Student: The target is an esterase/lipase/thioesterase family protein from Flavobacteriaceae.

Target sequence: MTITKHIILEEKHKKPIVTDVFYTNNNTPKPVIIFCHGYKGFKDWGAWDLMAEAFASAGYFFIKFNFSHNGGTVEQPIDFPDLEAFGNNNYTKELDDLEAVIDWIYKSSEFENNLDKTNINLIGHSEVVAL

Starting binder: QEMKKSMLEVFKPIREKAKESGYDDEEIDELFSVLDALENILENNDGDVIEDDDGNVYLYYIDDDGVVEIFGKIPKKYQ

The two are predicted to dock like this:
């Protein structure tokens, strides 16, 4: 199983999006799952890695990420060291973040042989600020 | 339909592995809450997956308050 943590997706006018990918590196296009953490959450909370590993073992390309304004930073992606960003978060920023993650999947040359970009599934944890 | 069935097959191994984990009870309970919600959505087919006329697919999550959350739409430019 291949696990790549701390992939930094940068947008010129936004805070970075810190992203992890979990997959079996077998050059088989796999259905994609994007996991969105909930309000007051982050990608490295609790048992989310266990879920990611299980889906990856079952033939999924699993992605989890920190929303850019979830209060985490590149240096500390856990908890809420950046309270100003946390307070400035909103639906528009989270939708833009999700679009950026999907955009990155579509443009990826590194992972293109291991994911099926026509089969993207979203899982959201409670109170996700989206839509 | 084949995707839903494949996801359901993953849930049992996740639950079993969680019992062997070092995570605390709150972390396990929250994981199981997500799995329970996904199971209910996938088994009951209550508008939990919508495909629009352009072929965009959405997965819904029903939170503890019964509110259906639409978590994203794949932009048409990426189809």
């Amino acid at each position: 199983m291949t696990i790549t943590k701390h992939i930094i997706l940068e947008e010129k006018h936004k805070k970075p999006i810190v992203t992890d990918v979990f997959y079996t590196n077998n050059n088989t296009p796999k259905p994609v799952i994007i996991f969105c953490h909930g309000y007051k959450g982050f990608k490295d909370w609790g048992a989310w890695d266990l879920m990611a590993e299980a889906f990856a073992s079952a033939g999924y390309f699993f992605i989890k990420f920190n929303f850019s304004h979830n209060g985490g930073t590149v240096e500390q992606p856990i908890d809420f060291p950046d309270l100003e960003a946390f307070g400035n978060n909103n639906y528009t920023k989270e939708l833009d973040d999700l679009e950026a993650v999907i955009d990155w999947i579509y443009k990826s040359s590194e992972f293109e042989n291991n994911l099926d970009k026509t089969n993207i599934n979203l899982i959201g944890h409670s109170e996700v600020v989206a839509l | 339909q084949e995707m839903k069935k494949s996801m359901l097959e993953v849930f049992k191994p996740i639950r079993e592995k969680a019992k062997e984990s070092g995570y605390d009870d709150e972390e396990i309970d929250e994981l199981f809450s997500v799995l329970d919600a996904l199971e209910n959505i996938l088994e009951n087919n209550d508008g939990d997956v919508i495909e629009d006329d352009d072929g965009n697919v959405y997965l819904y999550y029903i939170d503890d308050d019964g509110v259906v959350e639409i978590f994203g739409k794949i932009p048409k430019k990426y189809q």

Tutor: All the structures and effects we discuss come from computation, not from experiment.

Student: What's the predicted effect of F71H+Y78N on binding?

Tutor: Neutral. The binder's Phe71, in its third strand, rests against target Leu122, whereas histidine only grazes target Asn121 in a shifted pose. Position 78, in a binder loop, makes no lasting contact either way. We keep the starting design as the current lead.

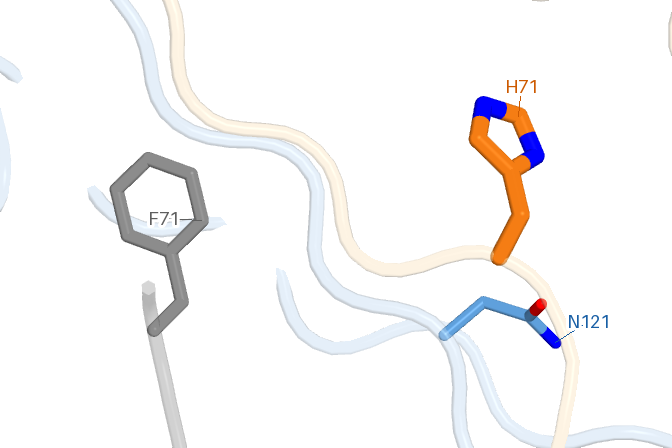
F71H near target Asn121, with the old binder laid onto the new pose, the old side chain gray, the new one orange and target residues blue. Throughout, dashed lines are the polar contacts of just the one model drawn; the text follows the consensus of the predictions, so the two can differ.

Student: Suppose V10N+E27Y+L31I were present. Would this be a poorer binder?

Tutor: Yes, it is predicted to be poorer, and no reliable pose emerges. In the current lead, first-helix Val10 lies against target Ala54, Phe55 and Ala58. In the second helix, Glu27 meets target Trp45 and Gly46, and Leu31 meets target Ala47 and Met51. Polar asparagine may suit that first, greasy patch badly, but the mutations can't be separated.

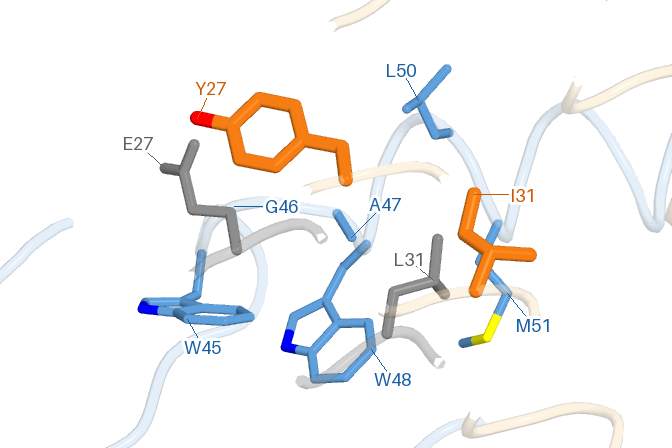
L31I and E27Y beside target Trp45, Gly46, Ala47 and Met51.

Student: If the Y23F+V34L+K77R mutant were made, would it lose grip on the target?

Tutor: No, its grip is expected to tighten, and it becomes the current lead. Second-helix Val34 touches target Trp48 and His125, and the longer leucine also reaches target Met51 and Ile123, plausibly filling a hydrophobic gap. The binder's loop residue Phe23 keeps tyrosine's contacts with target Gly46, Ala47 and Leu50, while Arg77 finds no steady partner. The pose also moves, so credit is uncertain.

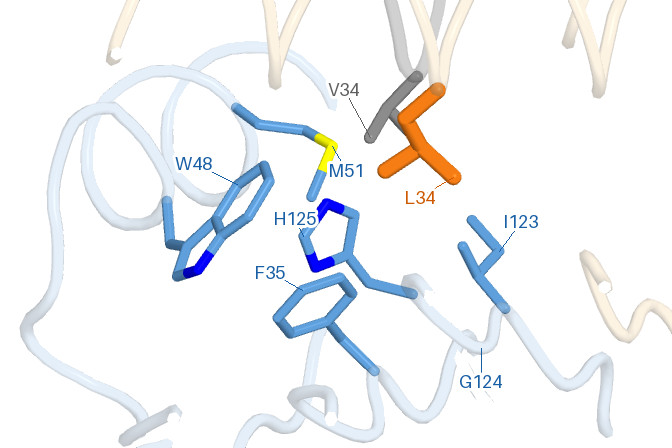
V34L among target Trp48, Met51, Ile123 and His125.

Student: Does M7N+E30K+L38Q+F71Y hurt binding?

Tutor: Yes, predicted binding suffers badly, and the mutant can't be placed with confidence. In the current lead, Met7 lies on target Phe55 and Tyr60, Leu38 lies on target Ile123, and Glu30 hydrogen-bonds to target His125. Making two hydrophobic contacts polar while reversing a charge is probably too much. The role of binder Tyr71 is unclear.

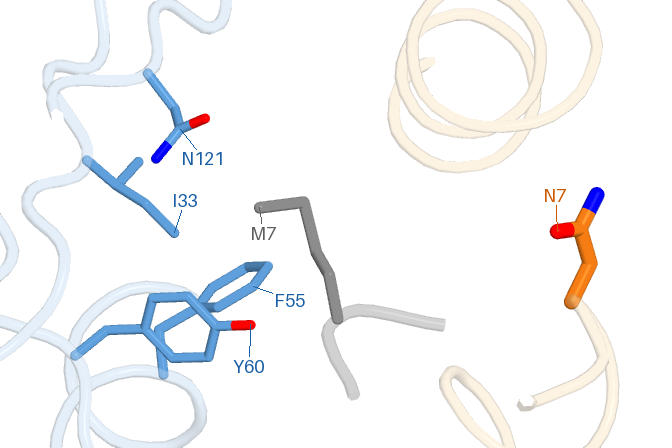
M7N near target Ile33, Phe55 and Tyr60, with the mutant laid onto the earlier pose.

Student: What's the predicted effect of F11Y+I14V+F23L+E30K?

Tutor: Strongly negative, with no trustworthy pose. The binder's Phe11 and Ile14 both cover target Phe55, and Phe23 covers target Leu50. The mutant adds a hydroxyl to one and shrinks the other two. E30K also recurs, which casts suspicion on lysine beside target His125 without isolating it.

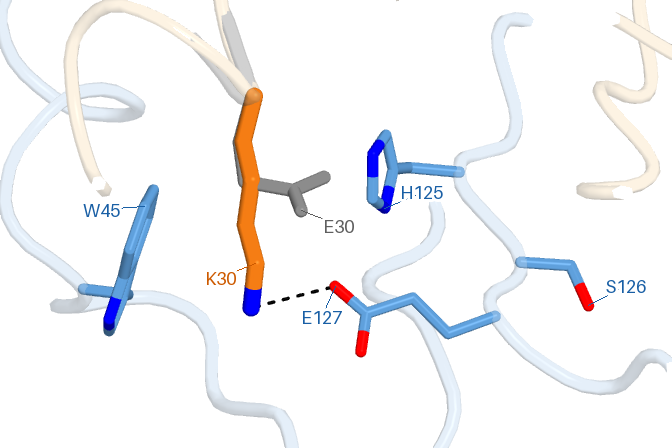
E30K near target Trp45 and His125.

Student: Suppose S6M+E26S+E27M+R77A were present. Would binding be poorer?

Tutor: Yes, poorer in the model. The binder's Glu26 lies along target Trp45, which the short serine hardly reaches. Met27 keeps target Trp45 but loses Gly46. Binder positions 6 and 77 change little, while Leu31 and Leu34 lose target Met51 and Ile123 respectively, suggesting that the second helix sits less snugly.

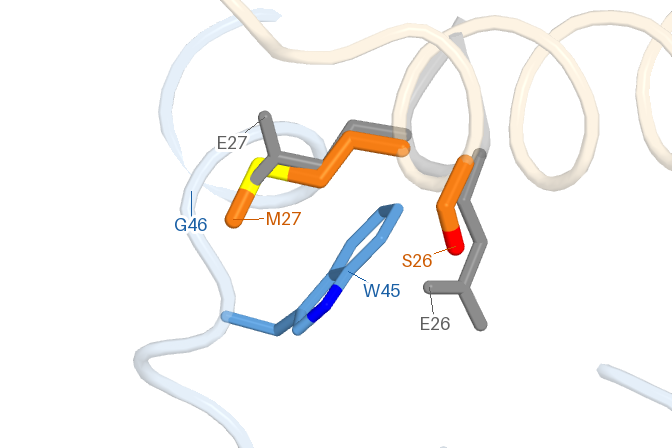
E27M and E26S beside target Trp45 and Gly46.

Student: Would the F11Y+F71M mutant lose grip?

Tutor: Yes, its predicted grip loosens sharply, leaving no dependable pose. The binder's Phe71 only skims target Asn121, Leu122 and Ile123, and histidine was tolerated there earlier. That points tentatively to F11Y, present in another large drop, whose hydroxyl may be unwelcome near target Phe55.

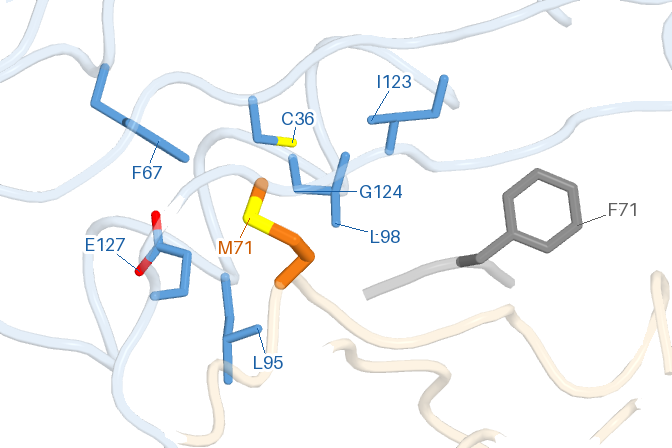
F71M with target Ile123, Gly124 and surrounding residues, the mutant laid onto the earlier pose.

Student: Does I70T+G72I hurt binding?

Tutor: No, it is predicted to help, and this is now the current lead. Binder positions 70 and 72 already pair, backbone to backbone, with target Gly124 and Leu122. Thr70 and Ile72 keep those hydrogen bonds and add packing against the same residues. Both are beta-branched, which suits a strand, and replacing flexible glycine may steady the pairing. Binder Glu69 also gains a hydrogen bond to target His125.

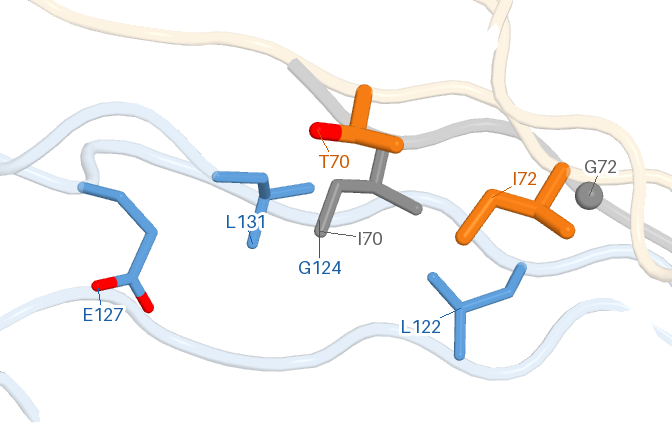
I70T and G72I alongside target Leu122 and Gly124.

Student: What is E26K+E27Y+R77M predicted to do to binding?

Tutor: Negative. In the current lead, Arg77 now forms a salt bridge with target Asp103 and leans on target Tyr106. Uncharged methionine keeps neither contact. The binder's Lys26 largely lets go of target Trp45, though Tyr27 retains glutamate's contacts. Either loss could contribute.

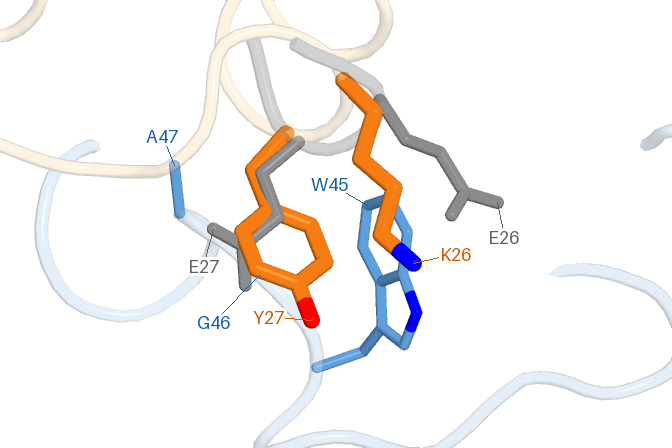
E27Y and E26K near target Trp45, Gly46 and Ala47.

Student: Suppose F23Y+L31R+K73R were present. Would it bind more poorly?

Tutor: Yes, far more poorly by prediction, with no credible pose. Binder Tyr23 merely restores the starting residue, and Arg73 keeps the charge of a lysine that hydrogen-bonds to target Asn119. The likelier cause is L31R, which puts a charge where leucine nestles against target Ala47 and Met51.

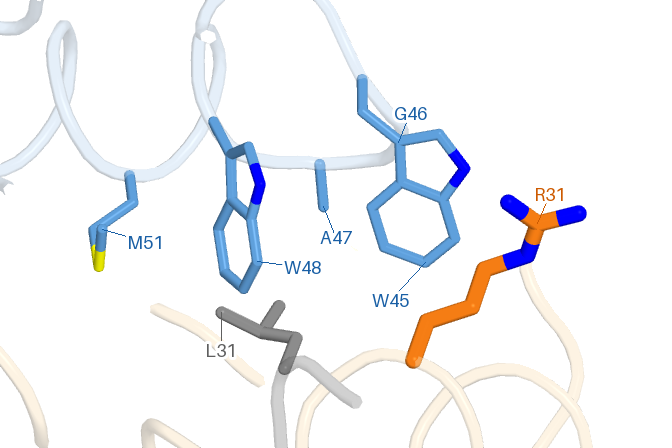
L31R near target Ala47, Trp48 and Met51, with the mutant laid onto the earlier pose.

Student: Would the A37G+E69I+K73Q+K76P mutant lose grip?

Tutor: No, the modelled grip tightens, making it the current lead. In the binder's strand, Ile69 still lies on target His125 but gives up glutamate's hydrogen bonds, and Gln73 loses the bond to target Asn119. Binder Pro76 touches target Thr118 as lysine did, and Gly37 stays out of contact. Meanwhile binder Ser33 takes over from Glu30 in bonding to target His125, and Leu34 trades target Ile123 for Phe35. These exchanges don't clearly explain the gain.

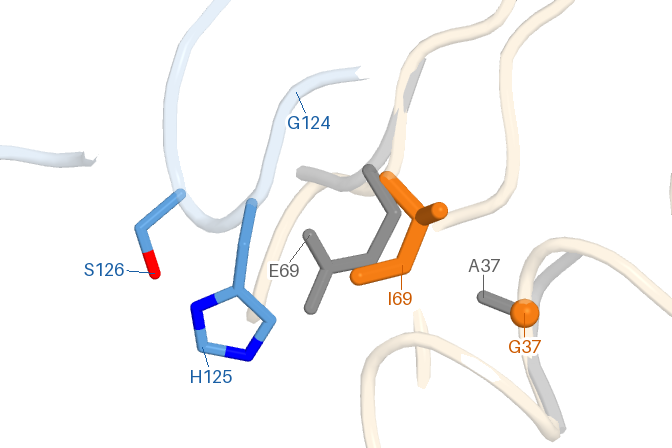
E69I and A37G with target Gly124, His125 and Ser126.

Student: Does D52F+F71A+Q73R+I74T hurt binding?

Tutor: Yes, severely in the prediction, and the pose shifts. The binder's Ile74 packs against target Ile102 and Ile120 and pairs with the backbone of Ile120. Threonine loses all that and just brushes target Thr118. Ala71 also gives up phenylalanine's packing on target Asn121 and Ile123, while binder positions 52 and 73 had little to lose. The strand seems to slip once its large hydrophobic side chains go.

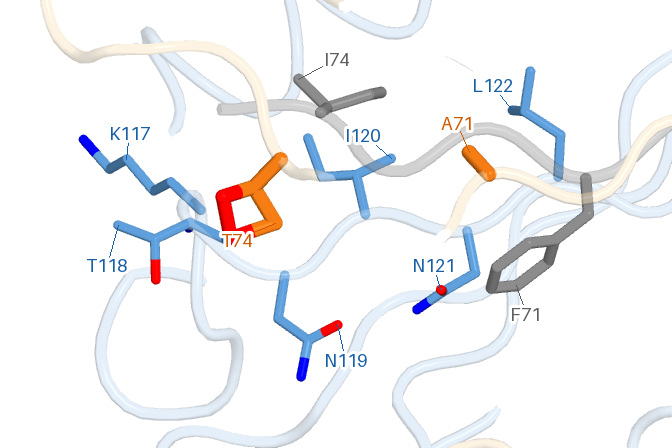
I74T and F71A near target Thr118, Ile120 and Asn121, with the old binder laid onto the new pose.

Student: What's the predicted effect of E30D?

Tutor: Positive, and a lone mutation can take the credit. The binder's Glu30 simply rests on target Trp45 and His125. Aspartate hydrogen-bonds to target Trp45, packs against Trp48 and His125, and bonds to His125 through its own backbone. The shorter side chain apparently holds the same charge in a better place. This becomes the current lead.

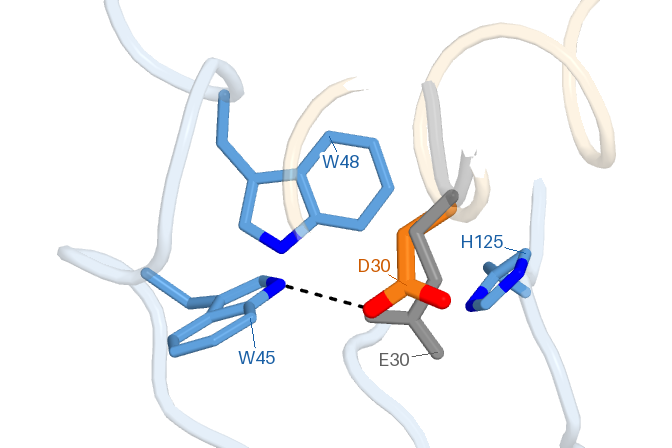
E30D among target Trp45, Trp48 and His125.

Student: Suppose F11L+L34V were present. Would the binder be poorer?

Tutor: No, it is predicted to be about as good, so the current lead stays. Binder Leu11 scarcely reaches target Phe55, and Val34 keeps target Trp48 and His125 but loses Phe35 and Met51. The contacts don't explain why this costs so little, and it cautions against crediting V34L for the earlier gain.

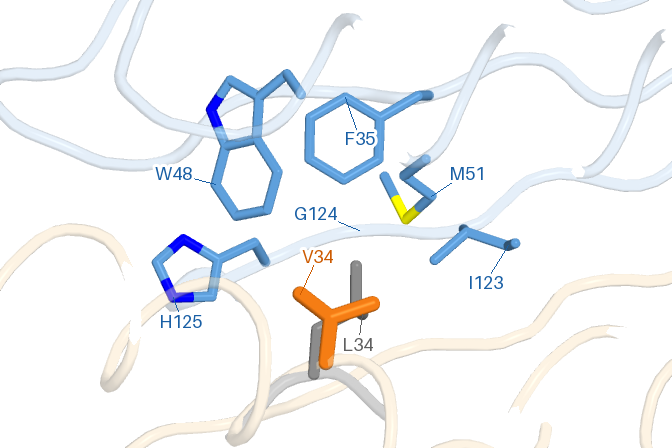
L34V with target Phe35, Trp48, Met51 and His125.

Student: Would the F11P+E26D+D30P mutant lose grip?

Tutor: Yes, its grip is expected to loosen. Binder Pro11 leaves target Phe55, Asp26 barely reaches target Trp45, and Pro30 loses aspartate's hydrogen bond to that tryptophan. Both prolines also sit in helices, which they may distort.

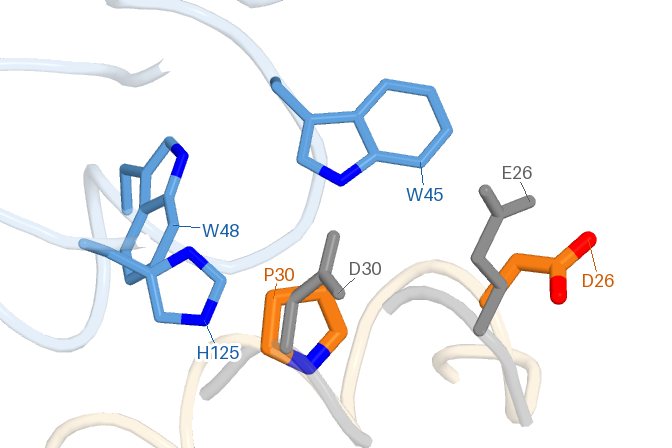
D30P and E26D near target Trp45, Trp48 and His125.

Student: Does F23M+L34M+I74V+R77V hurt binding?

Tutor: Yes, the model says it does. Binder Met23 keeps target Leu50 but loses Gly46 and Ala47, and Met34 trades target Met51 for Ile123 and Gly124. Binder Val74 preserves the backbone pairing but no longer reaches target Ile102 or Leu131, and Val77 can't form the salt bridge with target Asp103. Several modest losses may be adding up.

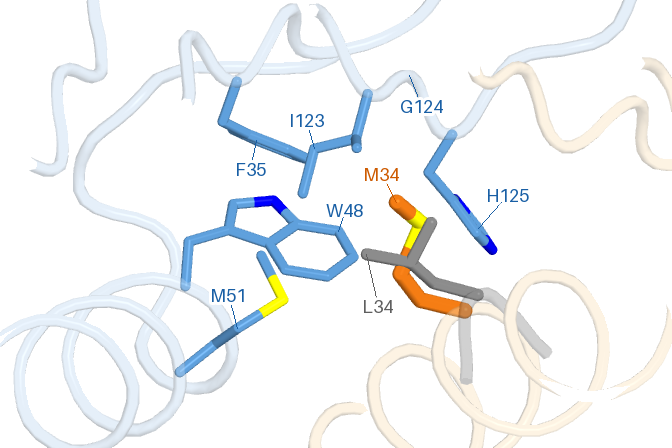
L34M among target Phe35, Trp48, Ile123 and His125.

Student: What's the predicted effect of E26R+L31R+P76A?

Tutor: Strongly negative, and no convincing pose is found. The binder's Leu31 sits against target Ala47, Trp48 and Met51, and this second large drop with arginine suggests the site rejects charge. Still, the mutant also replaces Glu26 beside target Trp45 and Pro76 beside target Thr118.

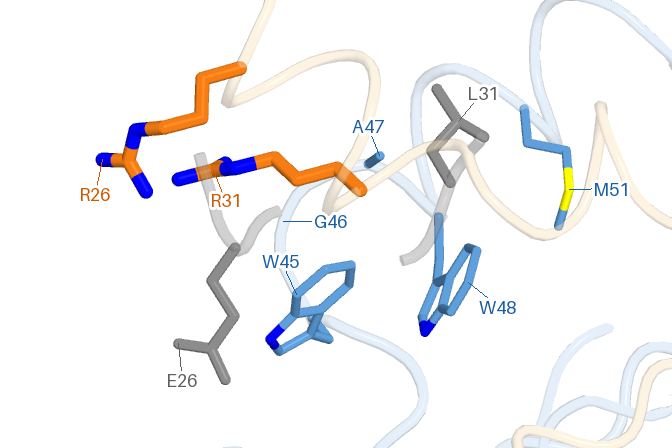
L31R and E26R near target Trp45, Ala47, Trp48 and Met51.

Student: Suppose D25K+D46N+P75K+Y78P were present. Would binding be poorer?

Tutor: No, better by prediction, and it takes over as the current lead. Binder positions 25 and 46 have no steady target contact, Lys75 grazes target Tyr106 as proline did, and Pro78 loses tyrosine's packing there. Elsewhere, binder Ser33 regains a hydrogen bond to target His125, and Tyr58 replaces Ile74 against target Leu131. The contacts offer no clear cause, though the binder's reduced negative charge might matter.

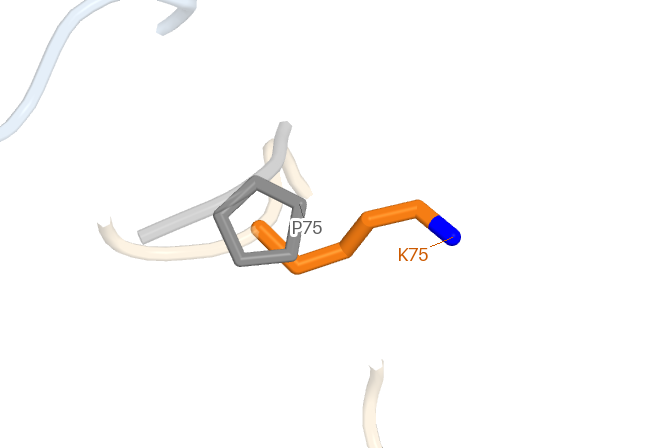
P75K, with no target residue close enough to be drawn.

Student: Would the K19R+N44G+V68L mutant lose grip?

Tutor: No, its predicted grip stays about the same, and we keep the current lead. Binder positions 19 and 44 lie off the interface. In the third strand, Leu68 does what valine did, pairing with the backbone of target Ser126 and touching target Val128.

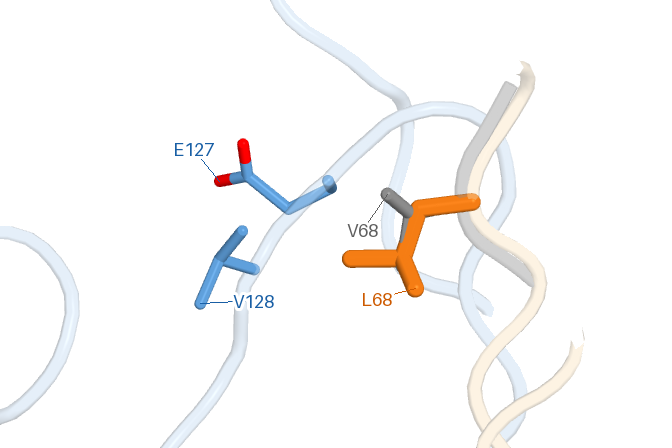
V68L beside target Glu127 and Val128.

Student: Which design comes out best overall?

Tutor: The one that adds D25K+D46N+P75K+Y78P to Y23F+V34L+K77R, I70T+G72I, A37G+E69I+K73Q+K76P and E30D. It is predicted to bind far better than the start, with a confidently modelled interface.

Final sequence: QEMKKSMLEVFKPIREKAKESGFDKEEIDDLFSLLDGLENILENNNGDVIEDDDGNVYLYYIDDDGVVITFIQIKPRPQ

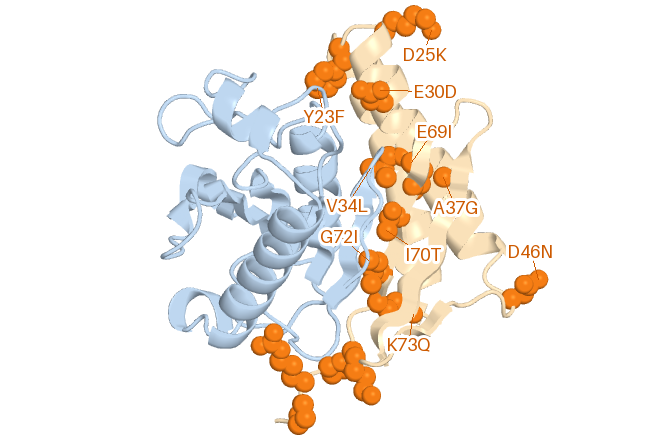
The final complex, with the target pale blue, the binder pale orange and side chains that differ from the start as orange spheres.

Student: So what does this target want from a binder?

Tutor: The predictions favor two largely hydrophobic helical faces and a paired strand. In the binder's first helix, Met7, Val10, Ile14 and a phenylalanine or leucine at 11 cover the patch around target Phe55, and the loop's Phe23 covers target Leu50. In the second helix, they favor Leu31 against target Met51, leucine or valine at 34, and Leu38 on target Ile123. Glutamates at 26 and 27 flank target Trp45, and aspartate at 30, the one isolated gain, hydrogen-bonds to it.

Binder positions 68, 70, 72 and 74 pair with the target's backbone from Ser126 to Ile120. Here the predictions favor Thr70, Ile72 and Ile74, with a ring at 71, followed by Arg77 to meet target Asp103.

They disfavor arginine at binder position 31, lysine at 30, tyrosine at 11, prolines within the contact helices, polar replacements on the hydrophobic faces and smaller side chains at 74. Those warnings all come from combined mutations, so each remains an inference.